Engineer: The target is a DUF1176 domain-containing protein from Enterobacteriaceae.

Target sequence: MASAETAQSPLGREELNDLMDYGNERMTNSHCSLDPFRREIRVTALTDDKVLLMTSCESGAYNTVWLAWLVSRQRPYVAHQVRLTLPFQPPGEAPREIELINASYDDRRHELVTLDKGRGAGDCGIQTRWRFDGQRFSLSRYAQQPTCDNWQGPDAWPTLWITR

Starting minibinder sequence: MVRLRSGPGGVARGASESGRFRFEAFPAKRRDGYYLAIYDRERNQYTVWDYPRASAEEVLREALRLVEERRRASR

Computed backbone of the complex, before any changes:
Amino acid sequence: MASAETAQSPLGREELNDLMDYGNERMTNSHCSLDPFRREIRVTALTDDKVLLMTSCESGAYNTVWLAWLVSRQRPYVAHQVRLTLPFQPPGEAPREIELINASYDDRRHELVTLDKGRGAGDCGIQTRWRFDGQRFSLSRYAQQPTCDNWQGPDAWPTLWITR
Amino acid sequence: MVRLRSGPGGVARGASESGRFRFEAFPAKRRDGYYLAIYDRERNQYTVWDYPRASAEEVLREALRLVEERRRASR
Repeated sequence: MASAETAQSPLGREELNDLMDYGNERMTNSHCSLDPFRREIRVTALTDDKVLLMTSCESGAYNTVWLAWLVSRQRPYVAHQVRLTLPFQPPGEAPREIELINASYDDRRHELVTLDKGRGAGDCGIQTRWRFDGQRFSLSRYAQQPTCDNWQGPDAWPTLWITR
Repeated sequence: MVRLRSGPGGVARGASESGRFRFEAFPAKRRDGYYLAIYDRERNQYTVWDYPRASAEEVLREALRLVEERRRASR
């Protein structure tokens, strides 16, 4: 019995090349402070039908803001920009629309993760997790640690929202 | 350590000694230059950089630099 994850095989070279040409058009048309050739691009096969295409857009000392698109893997490449909106109003006048700060995809959990660090040590701030169901991302966890003196990472932060 | 082989169309390939990172440099289809893609097997994710007007040799040099940076960071 294998508990092998449903990790998608890597994209083929031709498929990756096609997606890169497509993504360059999106990135060129985006308003980002990073020049296009300095942007990091991440491509993740989410399912047999969908790819997550991400690019770094603004870079700070410990927080990088990303843009992301959910892109079909077959021609024509239909892309929808990923926008993350909380289903509730978080405390402290925090915004409901979540920027893709330090965004990464956790392949094992099928979750897009954001981490808005309050300081470089990363022991305070806001982490969000968004489960991909094959079509869209839905909030699975919102955690917040408002004080920067606890020396613990996001998994230990108070959870304000969880879906499981 | 990186072992590189040229292939059709100026493609170069390599892998880290541990096998975690696999990388490939390949020409862009719609303009001059190359893409450098590094696949992270643990994350199941490509990271890609764009090198307009670079030669395959220049991109190969950059690939070696980036693999070393990632090896240091993943220690």

All structures and binding outcomes here are computed predictions, with nothing measured.

What happens on changing the binder's lysine 29 to arginine?

Analyst: The substitution is predicted to be neutral. Either side chain reaches from this loop to form salt bridges with the target's Glu14 and Asp18 and to rest against Asn17. The positive charge is preserved, and arginine seems to add nothing. The starting design remains the parent, the best so far, on which each round builds.

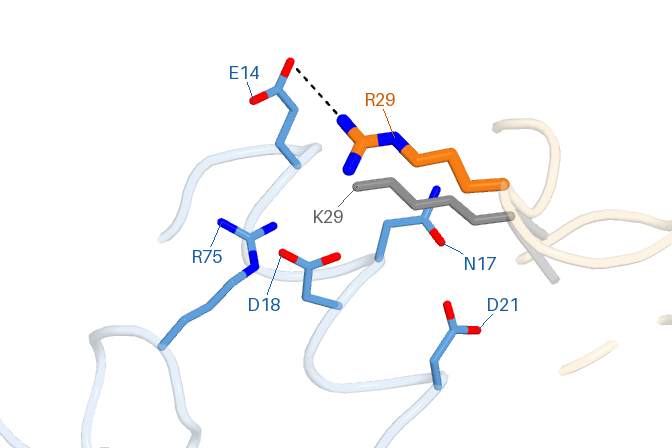
Lysine 29 to arginine, with the old side chain gray, the new one orange, and target residues Glu14, Asn17, Asp18, Asp21 and Arg75 blue. Each close-up shows one of several predicted models, with close polar atoms joined by dashes; the description keeps to bonds found in a majority of the models.

Engineer: What about valine 11 to tryptophan, in the binder's second strand?

Analyst: Predicted affinity is about the same. Valine lies against the target's Arg13, and the much larger tryptophan does so too, without finding another partner. Val11 stays.

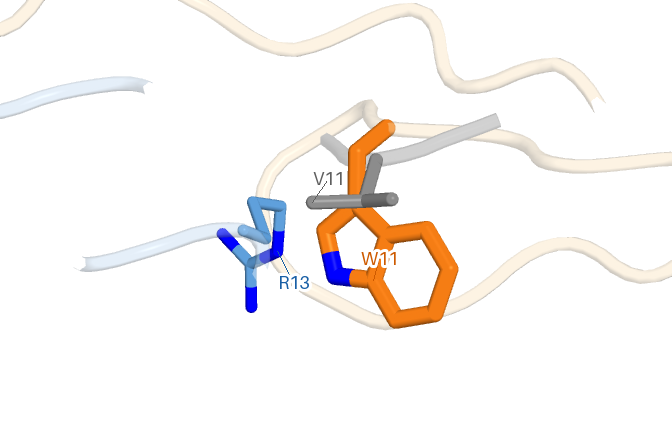
Valine 11 to tryptophan, beside target Arg13.

Engineer: And the binder's own arginine 13 to tryptophan, on that strand?

Analyst: It is expected to make little difference. The binder's Arg13 sits near the target's Arg13, and tryptophan removes that pairing of like charges but makes no lasting target contact. Any repulsion probably costs little, and the parent is unchanged.

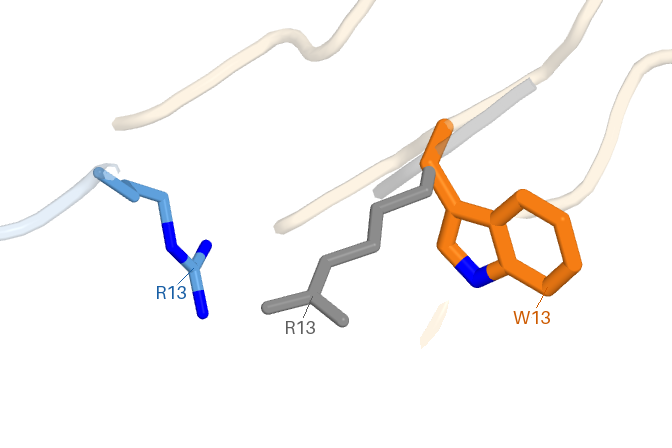
Binder arginine 13 to tryptophan, shown with the target's Arg13.

Engineer: In the binder's fifth strand, what does glutamine 45 to valine do?

Analyst: Predicted affinity increases. Both residues lean on the target's Arg42, but the binder's neighboring Asn44 gains hydrogen bonds to target Thr44 and the backbone of Ala45. Valine favors an extended backbone, so it may steady this strand where it pairs with a target strand. Val45 joins the parent.

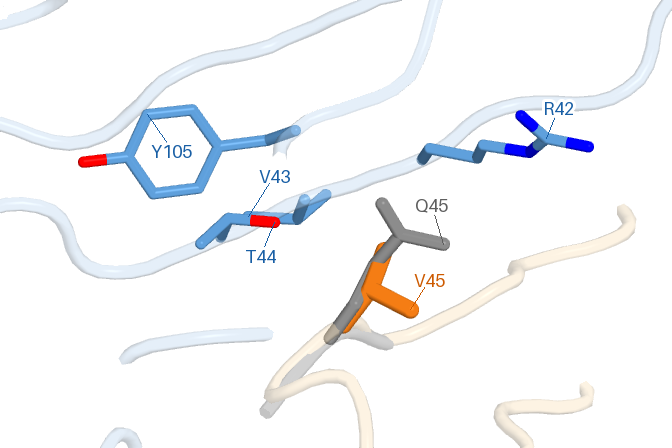
Glutamine 45 to valine, with target Arg42, Val43, Thr44 and Tyr105.

Engineer: How does arginine 70 to lysine fare, in the binder's helix?

Analyst: The predicted effect is neutral. In this parent Arg70 only grazes the target's Glu40, and lysine holds no consistent contact with the target, so little is lost. The parent keeps arginine.

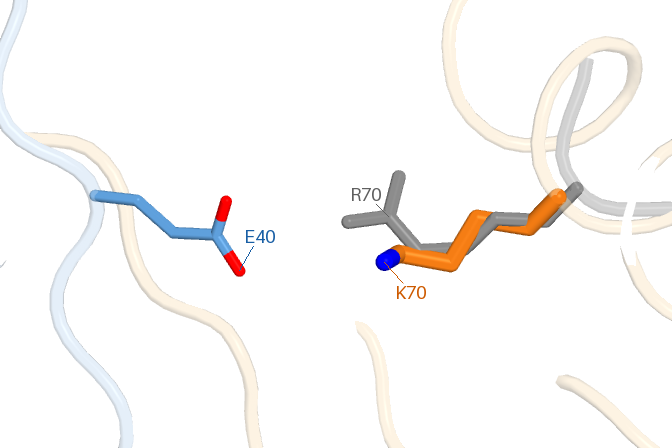
Arginine 70 to lysine, near target Glu40.

Engineer: What comes of valine 48 to leucine, back on the binder's fifth strand?

Analyst: This substitution is expected to help. Valine touches the target's Met20, while leucine reaches Leu16 and Ile41 as well and keeps the backbone hydrogen bond to Ile41. The longer side chain plausibly fills the hydrophobic space between the target's helix and strand more fully. Elsewhere, binder Lys29 gains a backbone hydrogen bond to target Asn17 and binder Asp50 meets target Met20, while binder Arg30 eases away from target Asp21. Leu48 is carried forward.

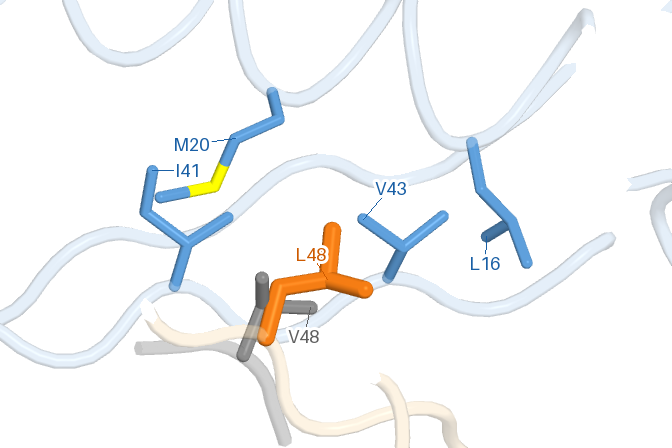
Valine 48 to leucine, among target Leu16, Met20, Ile41 and Val43.

Engineer: And next door in the binder, tryptophan 49 to tyrosine?

Analyst: Predicted affinity is higher. Either ring only brushes the target's Met20, so this residue's own contacts don't explain the gain. Its neighbors do change: binder Tyr46 and Leu48 now press against target Val43, and Leu48 also reaches target Leu19, while binder Thr47 loses target Glu40. The smaller ring may let the strand settle more snugly. Tyr49 becomes part of the parent.

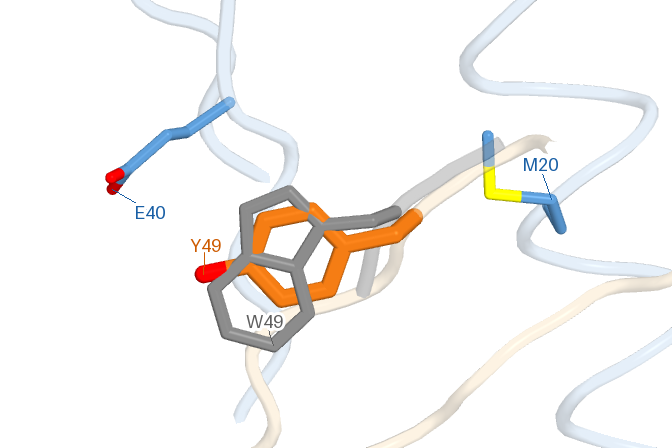
Tryptophan 49 to tyrosine, with target Met20 and Glu40.

Engineer: What is the result of changing the binder's tyrosine 46 to phenylalanine, on the same strand?

Analyst: Predicted affinity holds about level. Removing the hydroxyl gives up a hydrogen bond to the backbone of the target's Leu11. The ring still nestles against target Leu11, Leu16 and Val43, now touches Pro10 too, and the backbone pairing with Val43 persists. The hydroxyl appears dispensable, though the parent retains Tyr46.

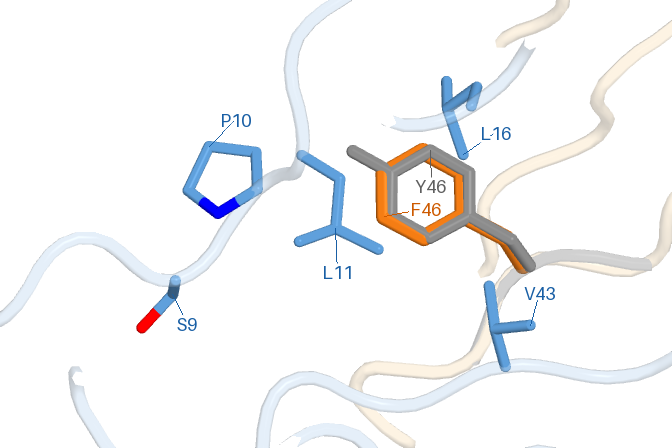
Tyrosine 46 to phenylalanine, with target Pro10, Leu11, Leu16 and Val43.

Engineer: Further along that binder strand, how about aspartate 50 to glutamate?

Analyst: This round is predicted to be neutral. Both acids hydrogen-bond to the target's Asn24. Glutamate gives up the contact with target Met20, and binder Leu48 loses touch with target Leu19, apparently at little cost. Asp50 stays.

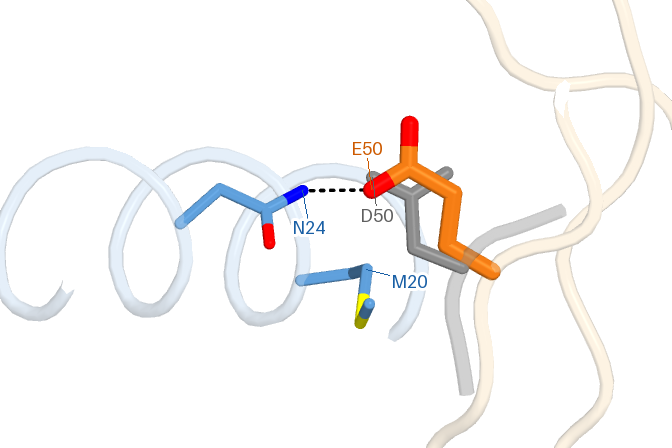
Aspartate 50 to glutamate, beside target Met20 and Asn24.

Engineer: What does proline 27 to serine do in the binder's third strand?

Analyst: It is expected neither to help nor to hurt. This position hydrogen-bonds to the target's Asn17 through its backbone, which serine can do just as proline does. The parent stands.

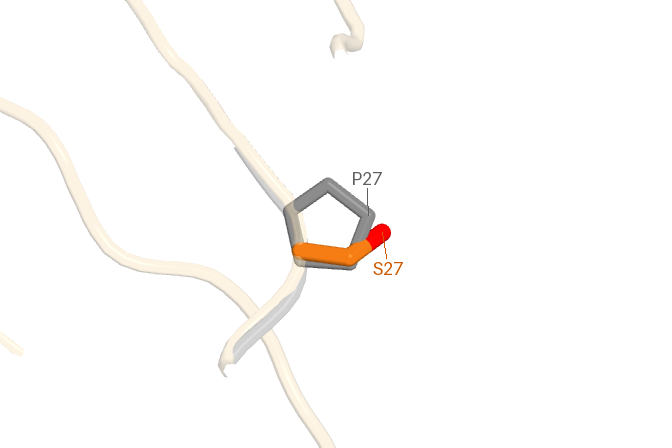
Proline 27 to serine, with no target residue close enough to be drawn.

Engineer: And proline 27 to alanine?

Analyst: Again, predicted affinity is essentially unchanged. The backbone bond to target Asn17 survives, suggesting that neither proline's rigid ring nor serine's hydroxyl is needed to position it. Pro27 remains in the parent.

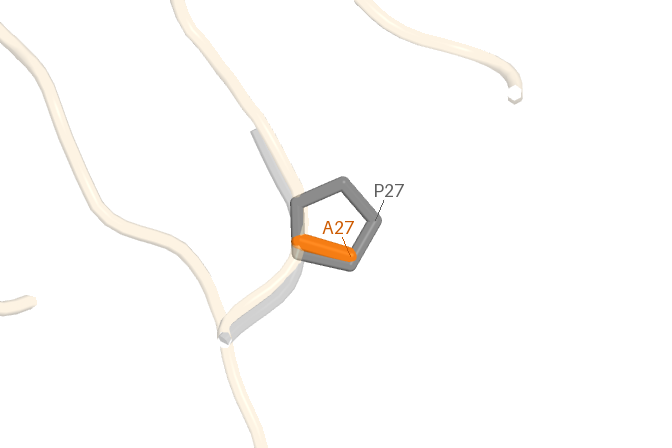
Proline 27 to alanine, with no target residue near enough to show.

Engineer: What happens with the binder's tyrosine 46 to asparagine?

Analyst: The predicted effect is neutral. Asparagine keeps the backbone hydrogen bond with the target's Val43 and still touches Leu16, but loses the interactions with target Leu11 and the packing against Val43. The contacts don't show why that loss is so well tolerated, although the strand pairing may matter more than the ring. Tyr46 is kept.

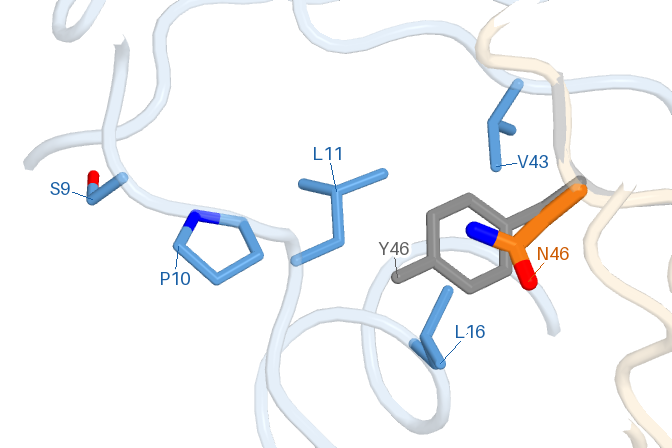
Tyrosine 46 to asparagine, with target Pro10, Leu11, Leu16 and Val43.

Engineer: How does phenylalanine 26 to glutamate fare, in the binder's third strand?

Analyst: Predicted affinity decreases sharply. Phenylalanine spreads across Arg13, Leu16 and Asn17 on the target's helix. Glutamate forms a salt bridge with that arginine and a hydrogen bond to Asn17, but leaves Leu16. The backbone bonds from binder Pro27 and Lys29 to target Asn17 also disappear, as does the packing of binder Tyr46 against target Val43. The new polar contacts seemingly cannot replace a broad hydrophobic face that seats the binder on the helix. Phe26 stays.

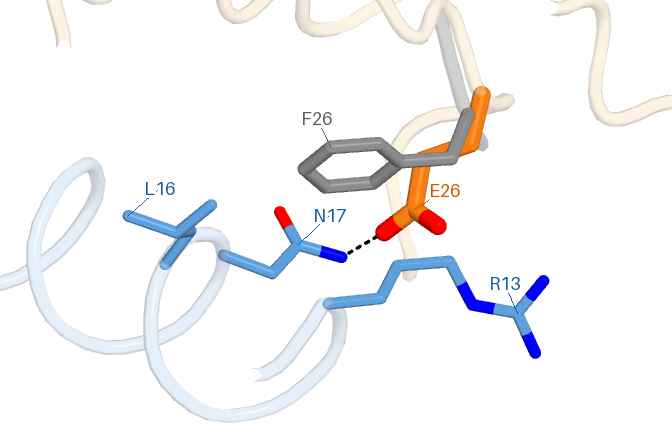
Phenylalanine 26 to glutamate, with target Arg13, Leu16 and Asn17.

Engineer: What about arginine 43 to glycine, in the loop before the binder's fifth strand?

Analyst: That is predicted to be strongly deleterious. Arginine makes only glancing contact with the target's Tyr105 and Asp107, yet the glycine variant cannot be placed reliably on the target. Such light contacts don't account for it. Glycine may loosen the turn leading into the pairing strand, or the lost positive charge may matter. The parent keeps Arg43.

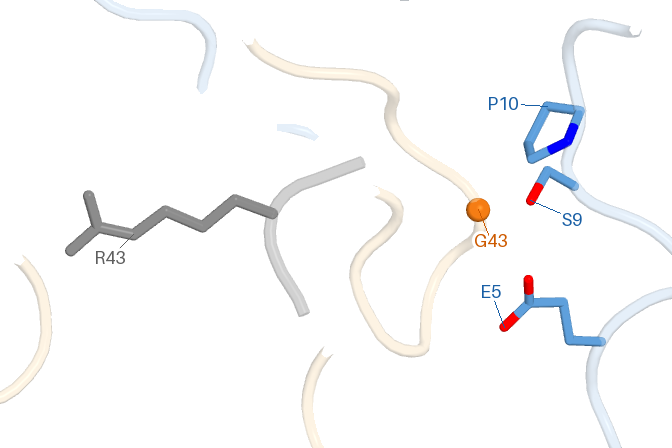
Arginine 43 to glycine, overlaid on the parent's pose, with target Glu5, Ser9 and Pro10.

Engineer: And the binder's aspartate 50 to glutamine?

Analyst: No real change in affinity is predicted. Glutamine preserves both the contact with target Met20 and the hydrogen bond to Asn24, although binder Leu48 slips off target Leu19. Since aspartate, glutamate and glutamine perform alike, a negative charge seems unnecessary here. The parent is unchanged.

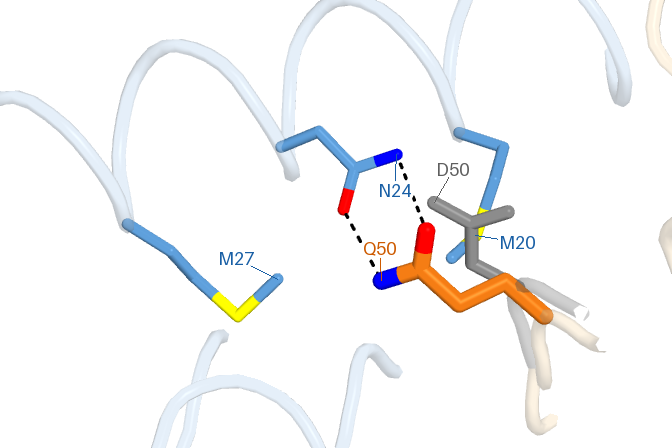
Aspartate 50 to glutamine, near target Met20, Asn24 and Met27.

Engineer: What follows from the binder's tyrosine 46 to glutamate?

Analyst: Predicted affinity is lower. Glutamate still meets the target's Leu16 and Val43 and keeps the backbone pairing, but trades the Leu11 interactions for a hydrogen bond to target Ser9. Binder Arg5 gains a salt bridge to target Glu5, and binder Tyr39 reaches target Gln8 and Ser9, without making up the difference. Asparagine also loses Leu11 and is tolerated, so the likelier problem is a negative charge among hydrophobic side chains. Tyr46 stays.

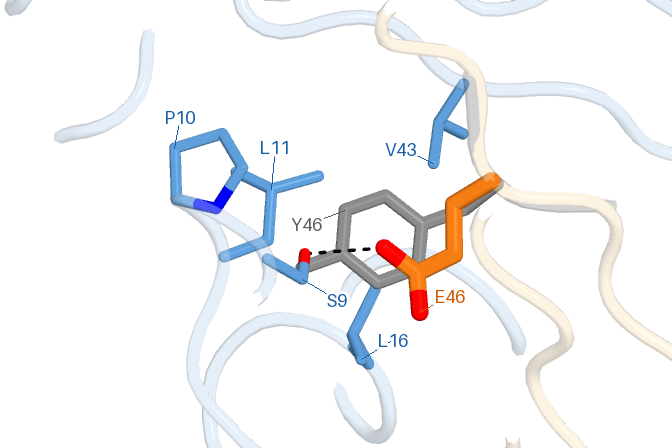
Tyrosine 46 to glutamate, with target Ser9, Leu11, Leu16 and Val43.

Engineer: And tyrosine 46 to aspartate?

Analyst: The predicted effect is strongly negative. Tyrosine's fit against target Leu11, Leu16 and Val43 gives way to a complex too uncertain to read contacts from. Aspartate is nearly the size of asparagine, which again points to charge. Being shorter than glutamate, it may be less able to steer that charge toward a polar partner. The substitution is not kept.

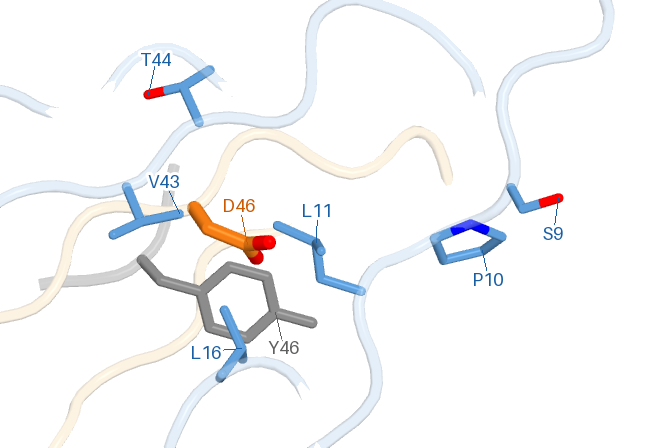
Tyrosine 46 to aspartate, with target Leu11, Leu16, Val43 and Thr44.

Engineer: What does asparagine 44 to isoleucine do, early in the binder's fifth strand?

Analyst: It is expected to hurt badly. Asparagine lies against the target's Thr44 and Asp107, bonds to Thr44 through its own backbone, and hydrogen-bonds to Asp107 and the backbone of target Ala45. With isoleucine, no dependable bound arrangement emerges. A hydrocarbon side chain cannot supply the amide's hydrogen bonds, which is a likely cause. Asn44 remains.

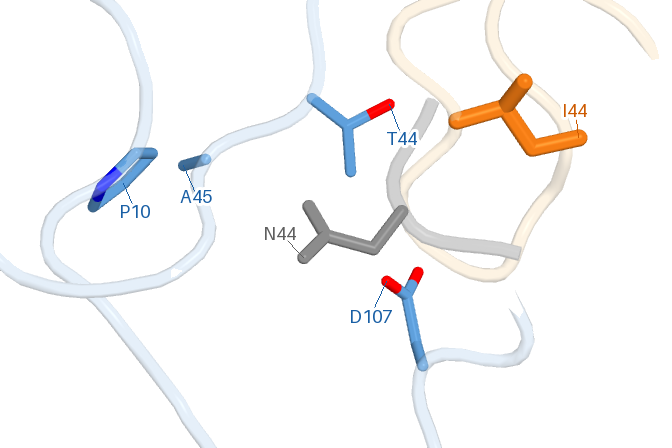
Asparagine 44 to isoleucine, with target Pro10, Thr44, Ala45 and Asp107.

Engineer: How about arginine 30 to asparagine, in the loop after the binder's third strand?

Analyst: This substitution is predicted to be neutral. Arginine skims the target's Asp21, whereas asparagine forms a hydrogen bond to it. That bond may do little more than replace one with water, and the parent retains Arg30.

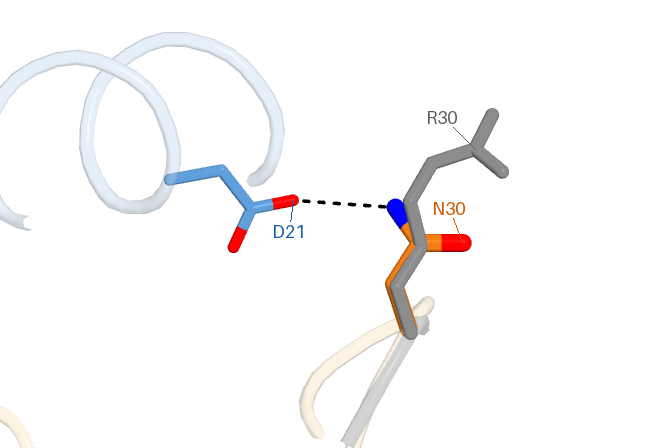
Arginine 30 to asparagine, beside target Asp21.

Engineer: Which design ranks highest overall?

Analyst: The one combining glutamine 45 to valine, valine 48 to leucine and tryptophan 49 to tyrosine. Its predicted affinity is far higher than the starting design's, and its interface is modelled with confidence.

Final sequence: MVRLRSGPGGVARGASESGRFRFEAFPAKRRDGYYLAIYDRERNVYTLYDYPRASAEEVLREALRLVEERRRASR

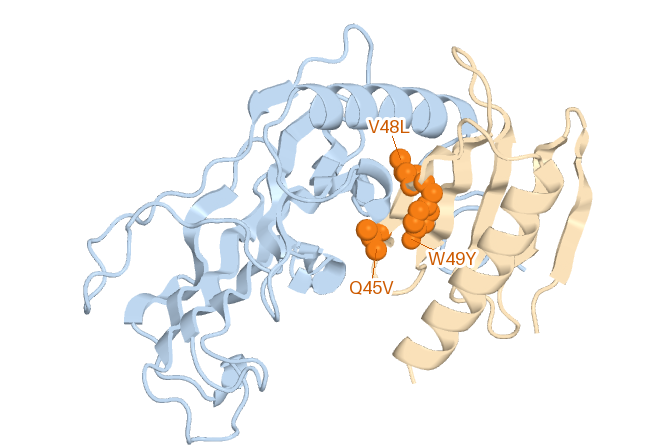
The whole final complex, with the target pale blue, the binder pale orange, and side chains that differ from the start as orange spheres.

Engineer: So what does this target want from a binder?

Analyst: The predictions favor a strand that pairs with the target's Val43 and Ile41 through the backbones of binder positions 46 and 48, together with hydrophobic cover for the target helix around Leu16 and Met20. On that binder strand, they favor asparagine at 44 for its hydrogen bonds, valine over glutamine at 45, leucine over valine at 48 for its reach, and tyrosine over tryptophan at 49. Position 46 accepts tyrosine, phenylalanine or asparagine, all uncharged, and position 50 accepts an acid or amide that can bond to target Asn24. Against the helix, they favor the ring of binder Phe26, with the backbone at 27 and 29 engaging target Asn17 and either lysine or arginine at 29 facing target Glu14.

In the binder, the predictions argue against acidic side chains at 26 and 46, isoleucine at 44, and glycine in place of Arg43. The substitutions tried at 11, 13, 30 and 70 make little difference, and a new hydrogen bond or salt bridge alone is no assurance of higher predicted affinity, especially when it brings a charge onto the target's hydrophobic patch.